# Reading an antibody interface on acylphosphatase

Let's begin with a cysteine. It sits at the end of a helix, among arginines, acidic side chains and aromatic rings, on our target: an acylphosphatase from Acidobacteriota.

Here is the target: MHVSRRYVISGRVQGVGFRYFTQDAAVREDVCGWVRNMADGRVEVEAEGETEAVQRFEIRVRCGPPGARVDGVETTDRGVGVVSDPTPAPRRRNTGFAIR

And here is our starting antibody Fv: VH: QVQLVQSGGEVKKPGASVKVSCKASGYTFTKHLISWVRQAPGQGLEWMGWILPSSGLSNYEQKFQGRVTMTTDTSTGTAYMELRSLTSDDTAVYYCARNSPDLPNDDYDYPMDVWGQGTTVTVSS VL: DIQLTQSPDSLAVSLGERATINCKSSQSLYSYYYKKSDLAWYQQKPGQPPKLLIYWASIRASGVPDRFSGSGSGTDFTLTISSLQAEDVAVYYCQQYYKGPITFGGGTKVDIK

In silico complex, binder last:
Amino acid sequence: MHVSRRYVISGRVQGVGFRYFTQDAAVREDVCGWVRNMADGRVEVEAEGETEAVQRFEIRVRCGPPGARVDGVETTDRGVGVVSDPTPAPRRRNTGFAIR
Amino acid sequence: QVQLVQSGGEVKKPGASVKVSCKASGYTFTKHLISWVRQAPGQGLEWMGWILPSSGLSNYEQKFQGRVTMTTDTSTGTAYMELRSLTSDDTAVYYCARNSPDLPNDDYDYPMDVWGQGTTVTVSS
Amino acid sequence: DIQLTQSPDSLAVSLGERATINCKSSQSLYSYYYKKSDLAWYQQKPGQPPKLLIYWASIRASGVPDRFSGSGSGTDFTLTISSLQAEDVAVYYCQQYYKGPITFGGGTKVDIK
């Protein structure tokens, strides 16, 4: 079963290696998507993969890297079996998990 | 000193359920994953799943999906594992274990650094 | 799922001699972020819970004697006991924490020859 989810993560989550940590978690779990810093200091993640893999990915992200403090995670389901990973590079197809 | 103290052993009939408790002390309970691992007599270690107390989010090994529920009570620092529809194949010692981050210099490394003493569950007719 | 294969299943080693235990993973456990492999070694004596010996393939946990060492990266890992002592009679397990579900090797029983 394939799911897509969006996360908005608050706390001390920028400038602490959070985006690279999130990418590593995604590579481990074969999760596709992207992560970016938001202008308001939060981190936004979109993740797509097998249901259990996305769940394990989410657990890691909620733990966060050293130096981070995760105060809250807003979760939005984007659907089951829906492909929602926009590729930012037109020459590439779904190439995994991007840092934006 | 970090400790995980588990509830006592239990004898159950097939079809019953068991709920094992794991009382944590000596660290910030909500900051660490708790794993449950079992070991049948004379057998190796089998991971059952883990739970993140701060969120209640859990992930279970596929063979236990639908039969296991892991919960926590953050006010007492206690984790629980309930296994339903027991069979004789569920006879084992059940361990809780803390997954890091109290290892030096790393909050999200996930080896199981502290283990409970184990709870023997015997399922017999 | 990541499968871990330990070898041998058992070994007998004379006191003071070297014991070597191997663990092979079905996929790489190497994290490019941490630049470490997510492999742990546990010791389990009869009637006791497992005890963490090694994490990140090669780092000894606090209080673990120097005679225990871990090596390897990626898929091939080794636990070495440089000079076996009587209290080292136990079953040793490798465990990966790179990817869920968490998995263990089948164990290696170490006895005195």

Every structure is predicted, and every outcome is computed from those structures rather than measured. H: and L: mark the antibody's heavy and light chains, each numbered sequentially; target residues carry no prefix. Each variant is built on the best so far, our working design.

## 1. H:L52P, H:Y108V and L:Y34K

H:L52 rests against R62 and our cysteine, C63. H:Y108 covers F21 and G64 through P66, while L:Y34 grazes the target. Judged against the working design, this variant's predicted hold is far looser. No reliable pose emerges. Lost packing may contribute, but we can't separate the substitutions.

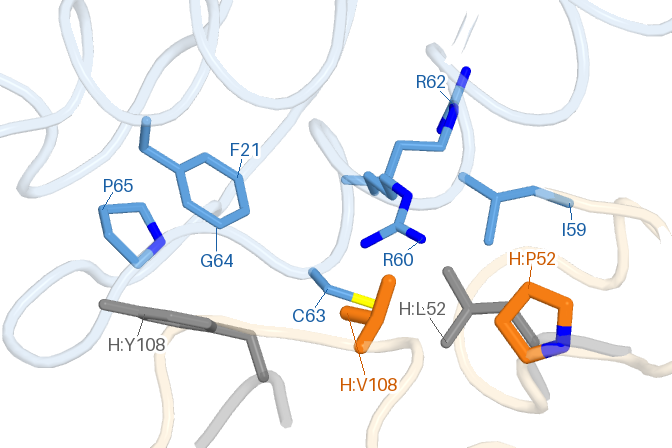
H:Y108V and H:L52P overlaid on the earlier pose near F21, R62 and C63, with old side chains gray, new ones orange and target residues blue. Throughout, dashed lines are the polar contacts of just the one model drawn; the text counts only contacts that most of the models share.

## 2. L:Y33G

In CDR-L1, L:Y33 lies against Y20, F21 and D24. When introduced into this binder, glycine severely impairs predicted binding. The model finds no convincing pose. This substitution stands alone, so the ring's packing probably matters, though glycine may also loosen the loop.

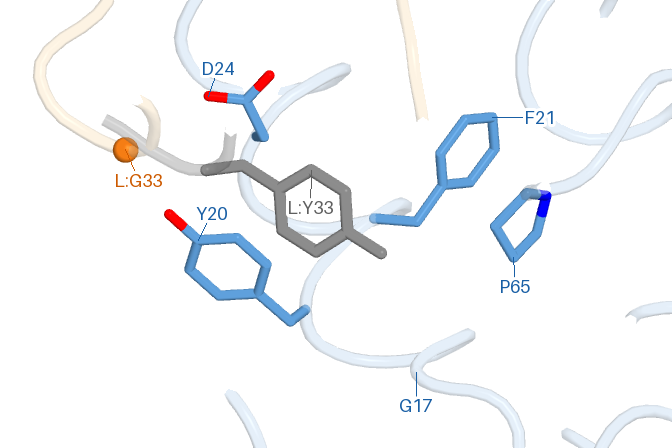
L:Y33G beside Y20, F21 and D24.

## 3. H:S58T, H:Y108D and L:G100L

H:S58 hydrogen-bonds through its backbone to Q55, as L:G100 does to E29 and R56; H:Y108 covers the F21 patch. Put simply, the trio is expected to make the binder stick far less tightly. Without a trustworthy pose, we can't assign blame.

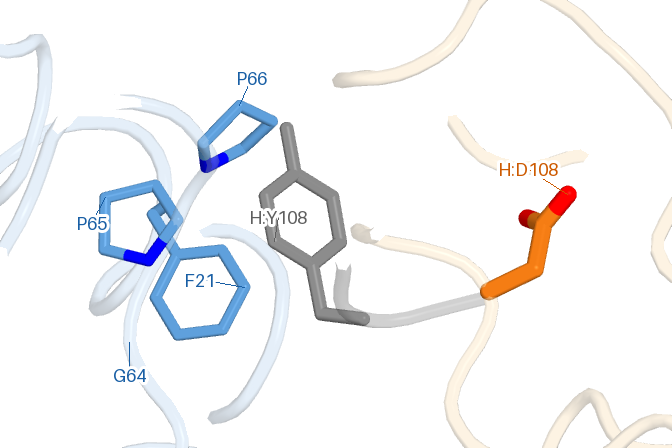
H:Y108D overlaid on the earlier pose, near F21, P65 and P66.

## 4. H:N99E, L:Y34F and L:G100L

H:N99 has no steady contact, L:Y34 only brushes the target, and L:G100 bonds to E29 and R56. The modelled hold is much looser than the working design's. The pose is uncertain, and the contacts offer no explanation.

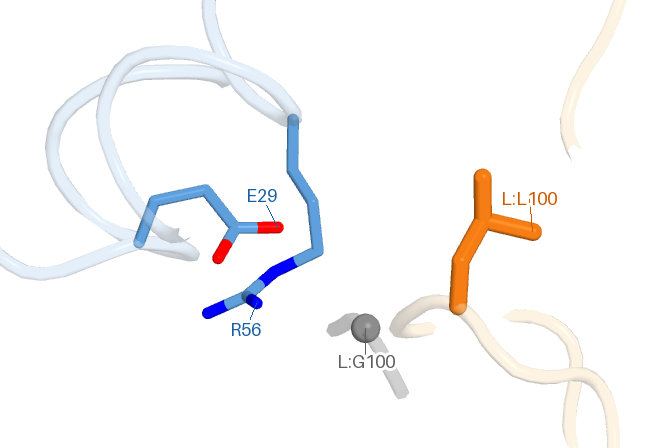
L:G100L beside E29 and R56.

## 5. H:Y108F and L:K99L

H:Y108 meets F21 and the prolines, and L:K99 forms a salt bridge with D30. Together, these substitutions greatly impair computed binding, leaving no dependable pose. Phenylalanine keeps the ring, whereas leucine cannot pair with an aspartate, so I suspect the lost charge.

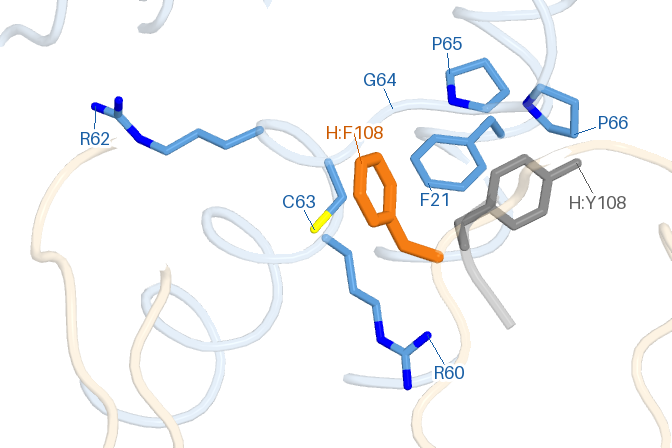
H:Y108F overlaid on the earlier pose, near F21, P65 and P66.

## 6. H:S58T and L:G100R

Both original residues bond through their backbones, H:S58 to Q55 and L:G100 to E29 and R56. The variant is predicted to stick far less tightly, and its placement is unresolved. An arginine near R56 and R60 might be repelled, but threonine remains a suspect too.

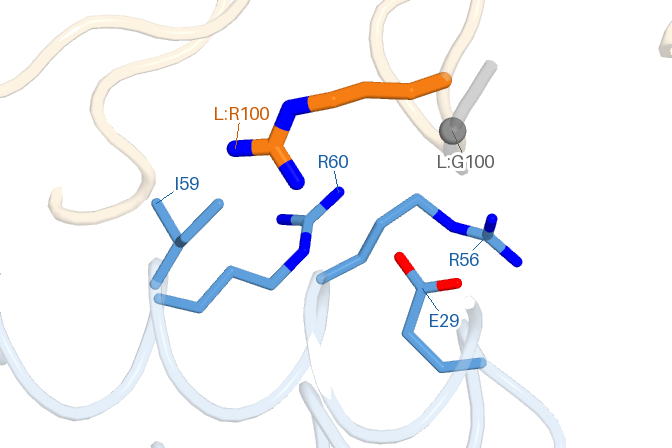
L:G100R beside E29, R56 and R60.

## 7. H:L33P, L:Y33H and L:K99L

H:L33 touches I59 and C63, L:Y33 meets Y20, F21 and D24, and L:K99 pairs with D30. Against the working design, the computed hold is far looser. We get no credible pose. Proline constrains the backbone, histidine offers a smaller, polar ring, and leucine removes a charge; any could contribute.

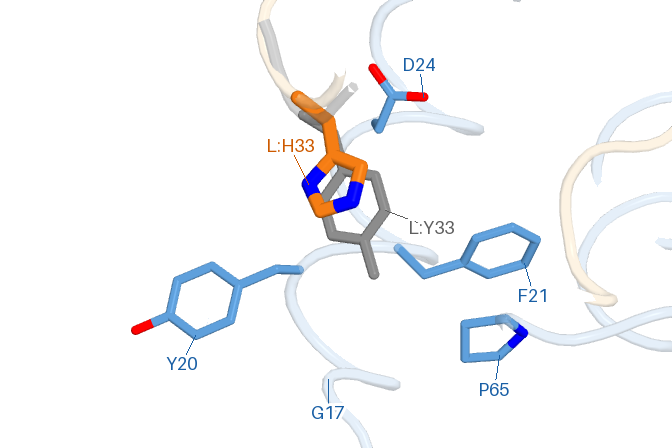
L:Y33H overlaid on the earlier pose, near Y20, F21 and D24.

## 8. L:Y33R and L:G100R

Arginines replace the ring against Y20, F21 and D24, and the glycine bonded to E29 and R56. Introducing them sharply impairs predicted binding, with no reliable pose. A flexible, charged side chain may suit that aromatic patch poorly, though L:G100R confounds the test.

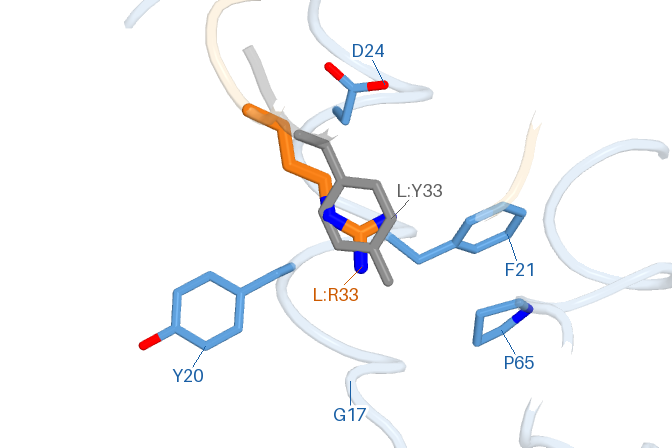
L:Y33R beside Y20, F21 and D24.

## 9. H:Y108D and L:Y97W

H:Y108 lies over F21 and the prolines; the backbone of L:Y97, in CDR-L3, bonds to R60. Put simply, the binder is expected to stick about as before. The aspartate makes no lasting contact, while the tryptophan's backbone reaches both R28 and R60. Either the H:Y108 ring is dispensable or tryptophan compensates. We keep neither substitution.

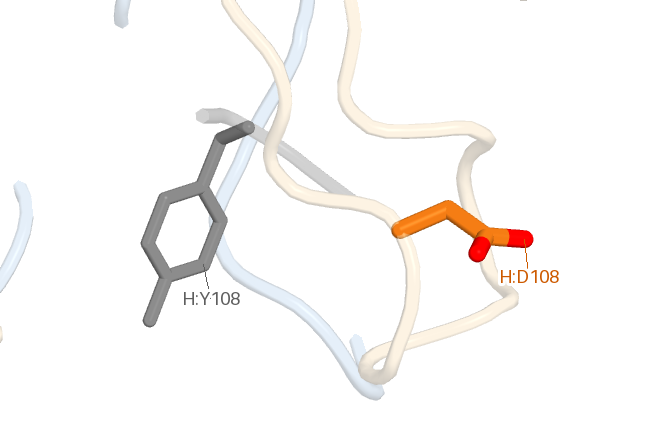
H:Y108D, with the old binder laid onto the new pose and no target residue close enough to draw.

## 10. L:Y34W

L:Y34 skims F21, D24, R28 and P66. With tryptophan, the modelled hold is neither firmer nor looser. The larger ring settles against P66, apparently adding little, so the working design stands.

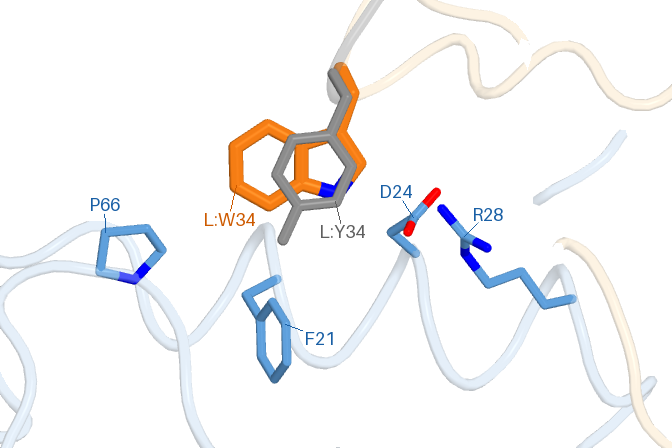
L:Y34W among F21, D24, R28 and P66.

## 11. L:Y97R

L:Y97 contacts R60 through its backbone. When introduced here, arginine greatly improves predicted binding, and we carry it forward. Its backbone bonds to R28 and R60, while H:N59 loses its bond to Q55 and H:Y110 leaves R60. Tryptophan made the same backbone bonds, so the contacts don't explain the gain. Perhaps arginine helps shape the loop.

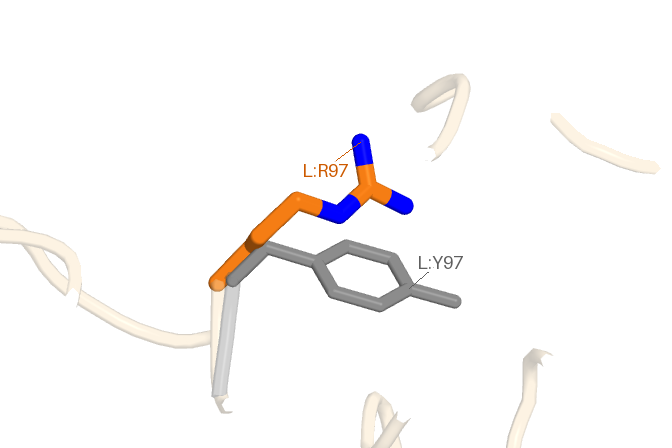
L:Y97R, with no target residue close enough to draw.

## 12. H:D106G, H:D109E and L:Y33F

Neither CDR-H3 aspartate touches the target steadily, and L:Y33 now rests on Y20 and D24. The variant is predicted to stick more tightly, so all three substitutions join the working design. The new heavy-chain residues also lack steady contacts, while phenylalanine meets Y20, F21 and D24. A nonpolar ring plausibly suits this patch, but the credit stays with the group.

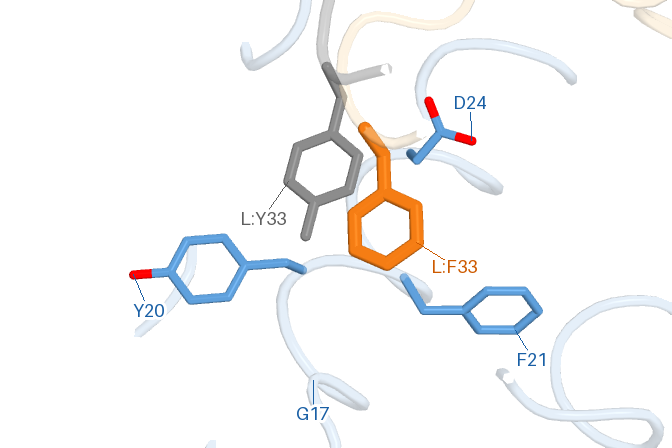
L:Y33F beside Y20, F21 and D24.

## 13. L:G100L

Here the glycine, with its backbone bonds to E29 and R56, is replaced alone. Judged against the working design, the computed hold is about the same. Leucine keeps the E29 bond and leans on R56 instead. Elsewhere, H:N59 trades E52 and R56 for I59, among other shifts. Gains and losses seem to cancel, and glycine stays.

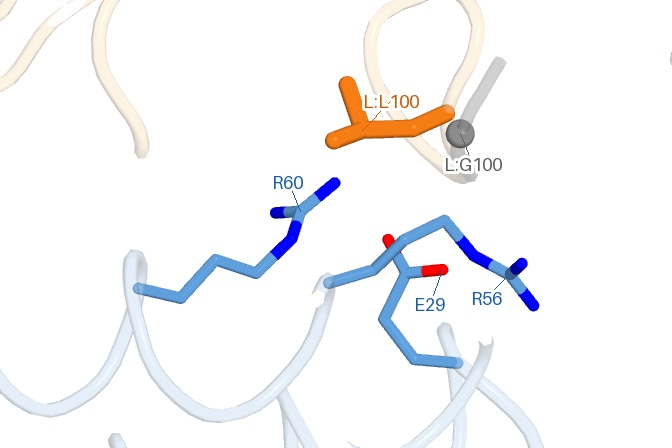
L:G100L beside E29, R56 and R60.

## 14. H:S55D, H:D102N and L:Y98W

H:S55 touches R62, and H:D102 has no steady partner. L:Y98 lies against R28, its backbone bonding to R28 and R60. These substitutions severely impair modelled binding. The aspartate gains a salt bridge to R62 and the asparagine grazes P66, but tryptophan loses the backbone bond to R28. Its bulk may disturb CDR-L3, though it isn't tested alone. Notice that a new salt bridge guarantees nothing.

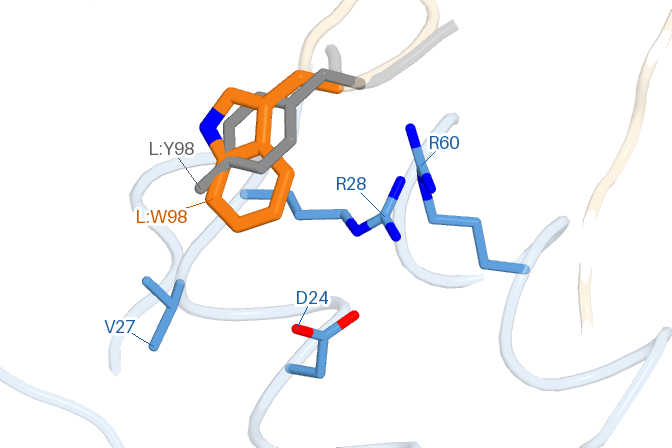
L:Y98W among D24, V27, R28 and R60.

## 15. H:H32V and L:G100L

H:H32 has no lasting contact; L:G100 bonds to E29 and R56. We expect this variant to stick much as before, and we don't keep it. Valine finds no partner, and leucine again leans on R56. L:R97 and L:Y98 both lose their bonds to R28, so that loss alone seems insufficient to explain variant 14.

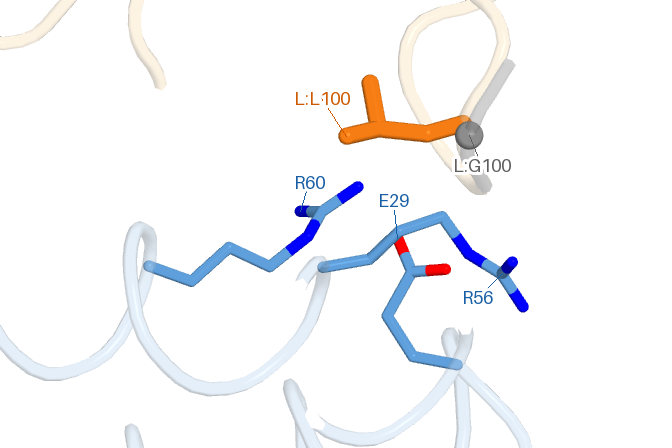
L:G100L near E29, R56 and R60.

## 16. L:Y32R and L:G100L

L:Y32 just brushes D24, while L:G100 bonds to E29 and R56. Judged against the working design, the predicted hold is firmer, and we keep both. Arginine bonds to D24 through its backbone; leucine keeps E29 and rests on R56. H:L33 leaves I59, which H:N59 picks up. Since leucine alone made little difference, arginine probably drives the gain, possibly in cooperation with it.

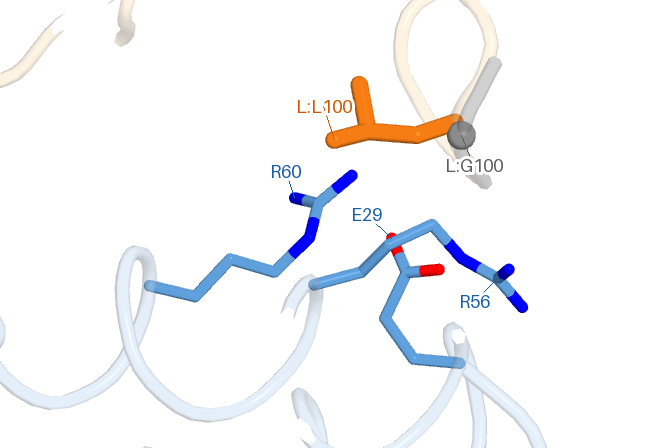
L:G100L with E29, R56 and R60.

## What this target wants

Variant 16 is our best design, combining H:D106G, H:D109E, L:Y32R, L:Y33F, L:Y97R and L:G100L. It has a confidently modelled interface and is predicted to bind far better than the start.

Here is its sequence: VH: QVQLVQSGGEVKKPGASVKVSCKASGYTFTKHLISWVRQAPGQGLEWMGWILPSSGLSNYEQKFQGRVTMTTDTSTGTAYMELRSLTSDDTAVYYCARNSPDLPNGDYEYPMDVWGQGTTVTVSS VL: DIQLTQSPDSLAVSLGERATINCKSSQSLYSRFYKKSDLAWYQQKPGQPPKLLIYWASIRASGVPDRFSGSGSGTDFTLTISSLQAEDVAVYYCQQRYKLPITFGGGTKVDIK

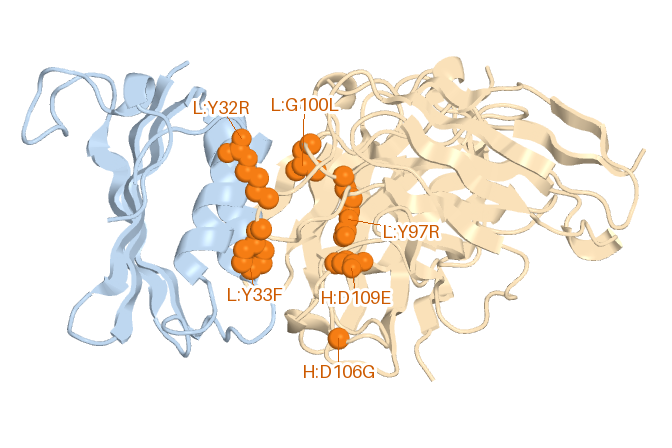
The final complex, with the target pale blue, the binder pale orange and side chains that differ from the start as orange spheres.

The predictions favor a phenylalanine or tyrosine ring at L:33, against Y20, F21 and D24. They favor arginine at L:97, the clearest single gain, and probably at L:32, although both contact the target through backbone. The favored design keeps tyrosine at L:98 against R28, serine at L:31 bonded to D24, and opposite charges pairing L:D38 with R28 and L:K99 with D30. On the heavy chain, H:L33, H:W50, H:L52 and H:L57 provide nonpolar cover for I59, R62 and our cysteine. L:100 can take glycine or leucine, at least with L:R97 present.

What should we avoid? The predictions most clearly disfavor stripping the ring from L:33. They also caution against histidine or arginine there, leucine at L:99, arginine at L:100, tryptophan at L:98 and prolines in place of the heavy-chain leucines, though that evidence comes only from combined substitutions.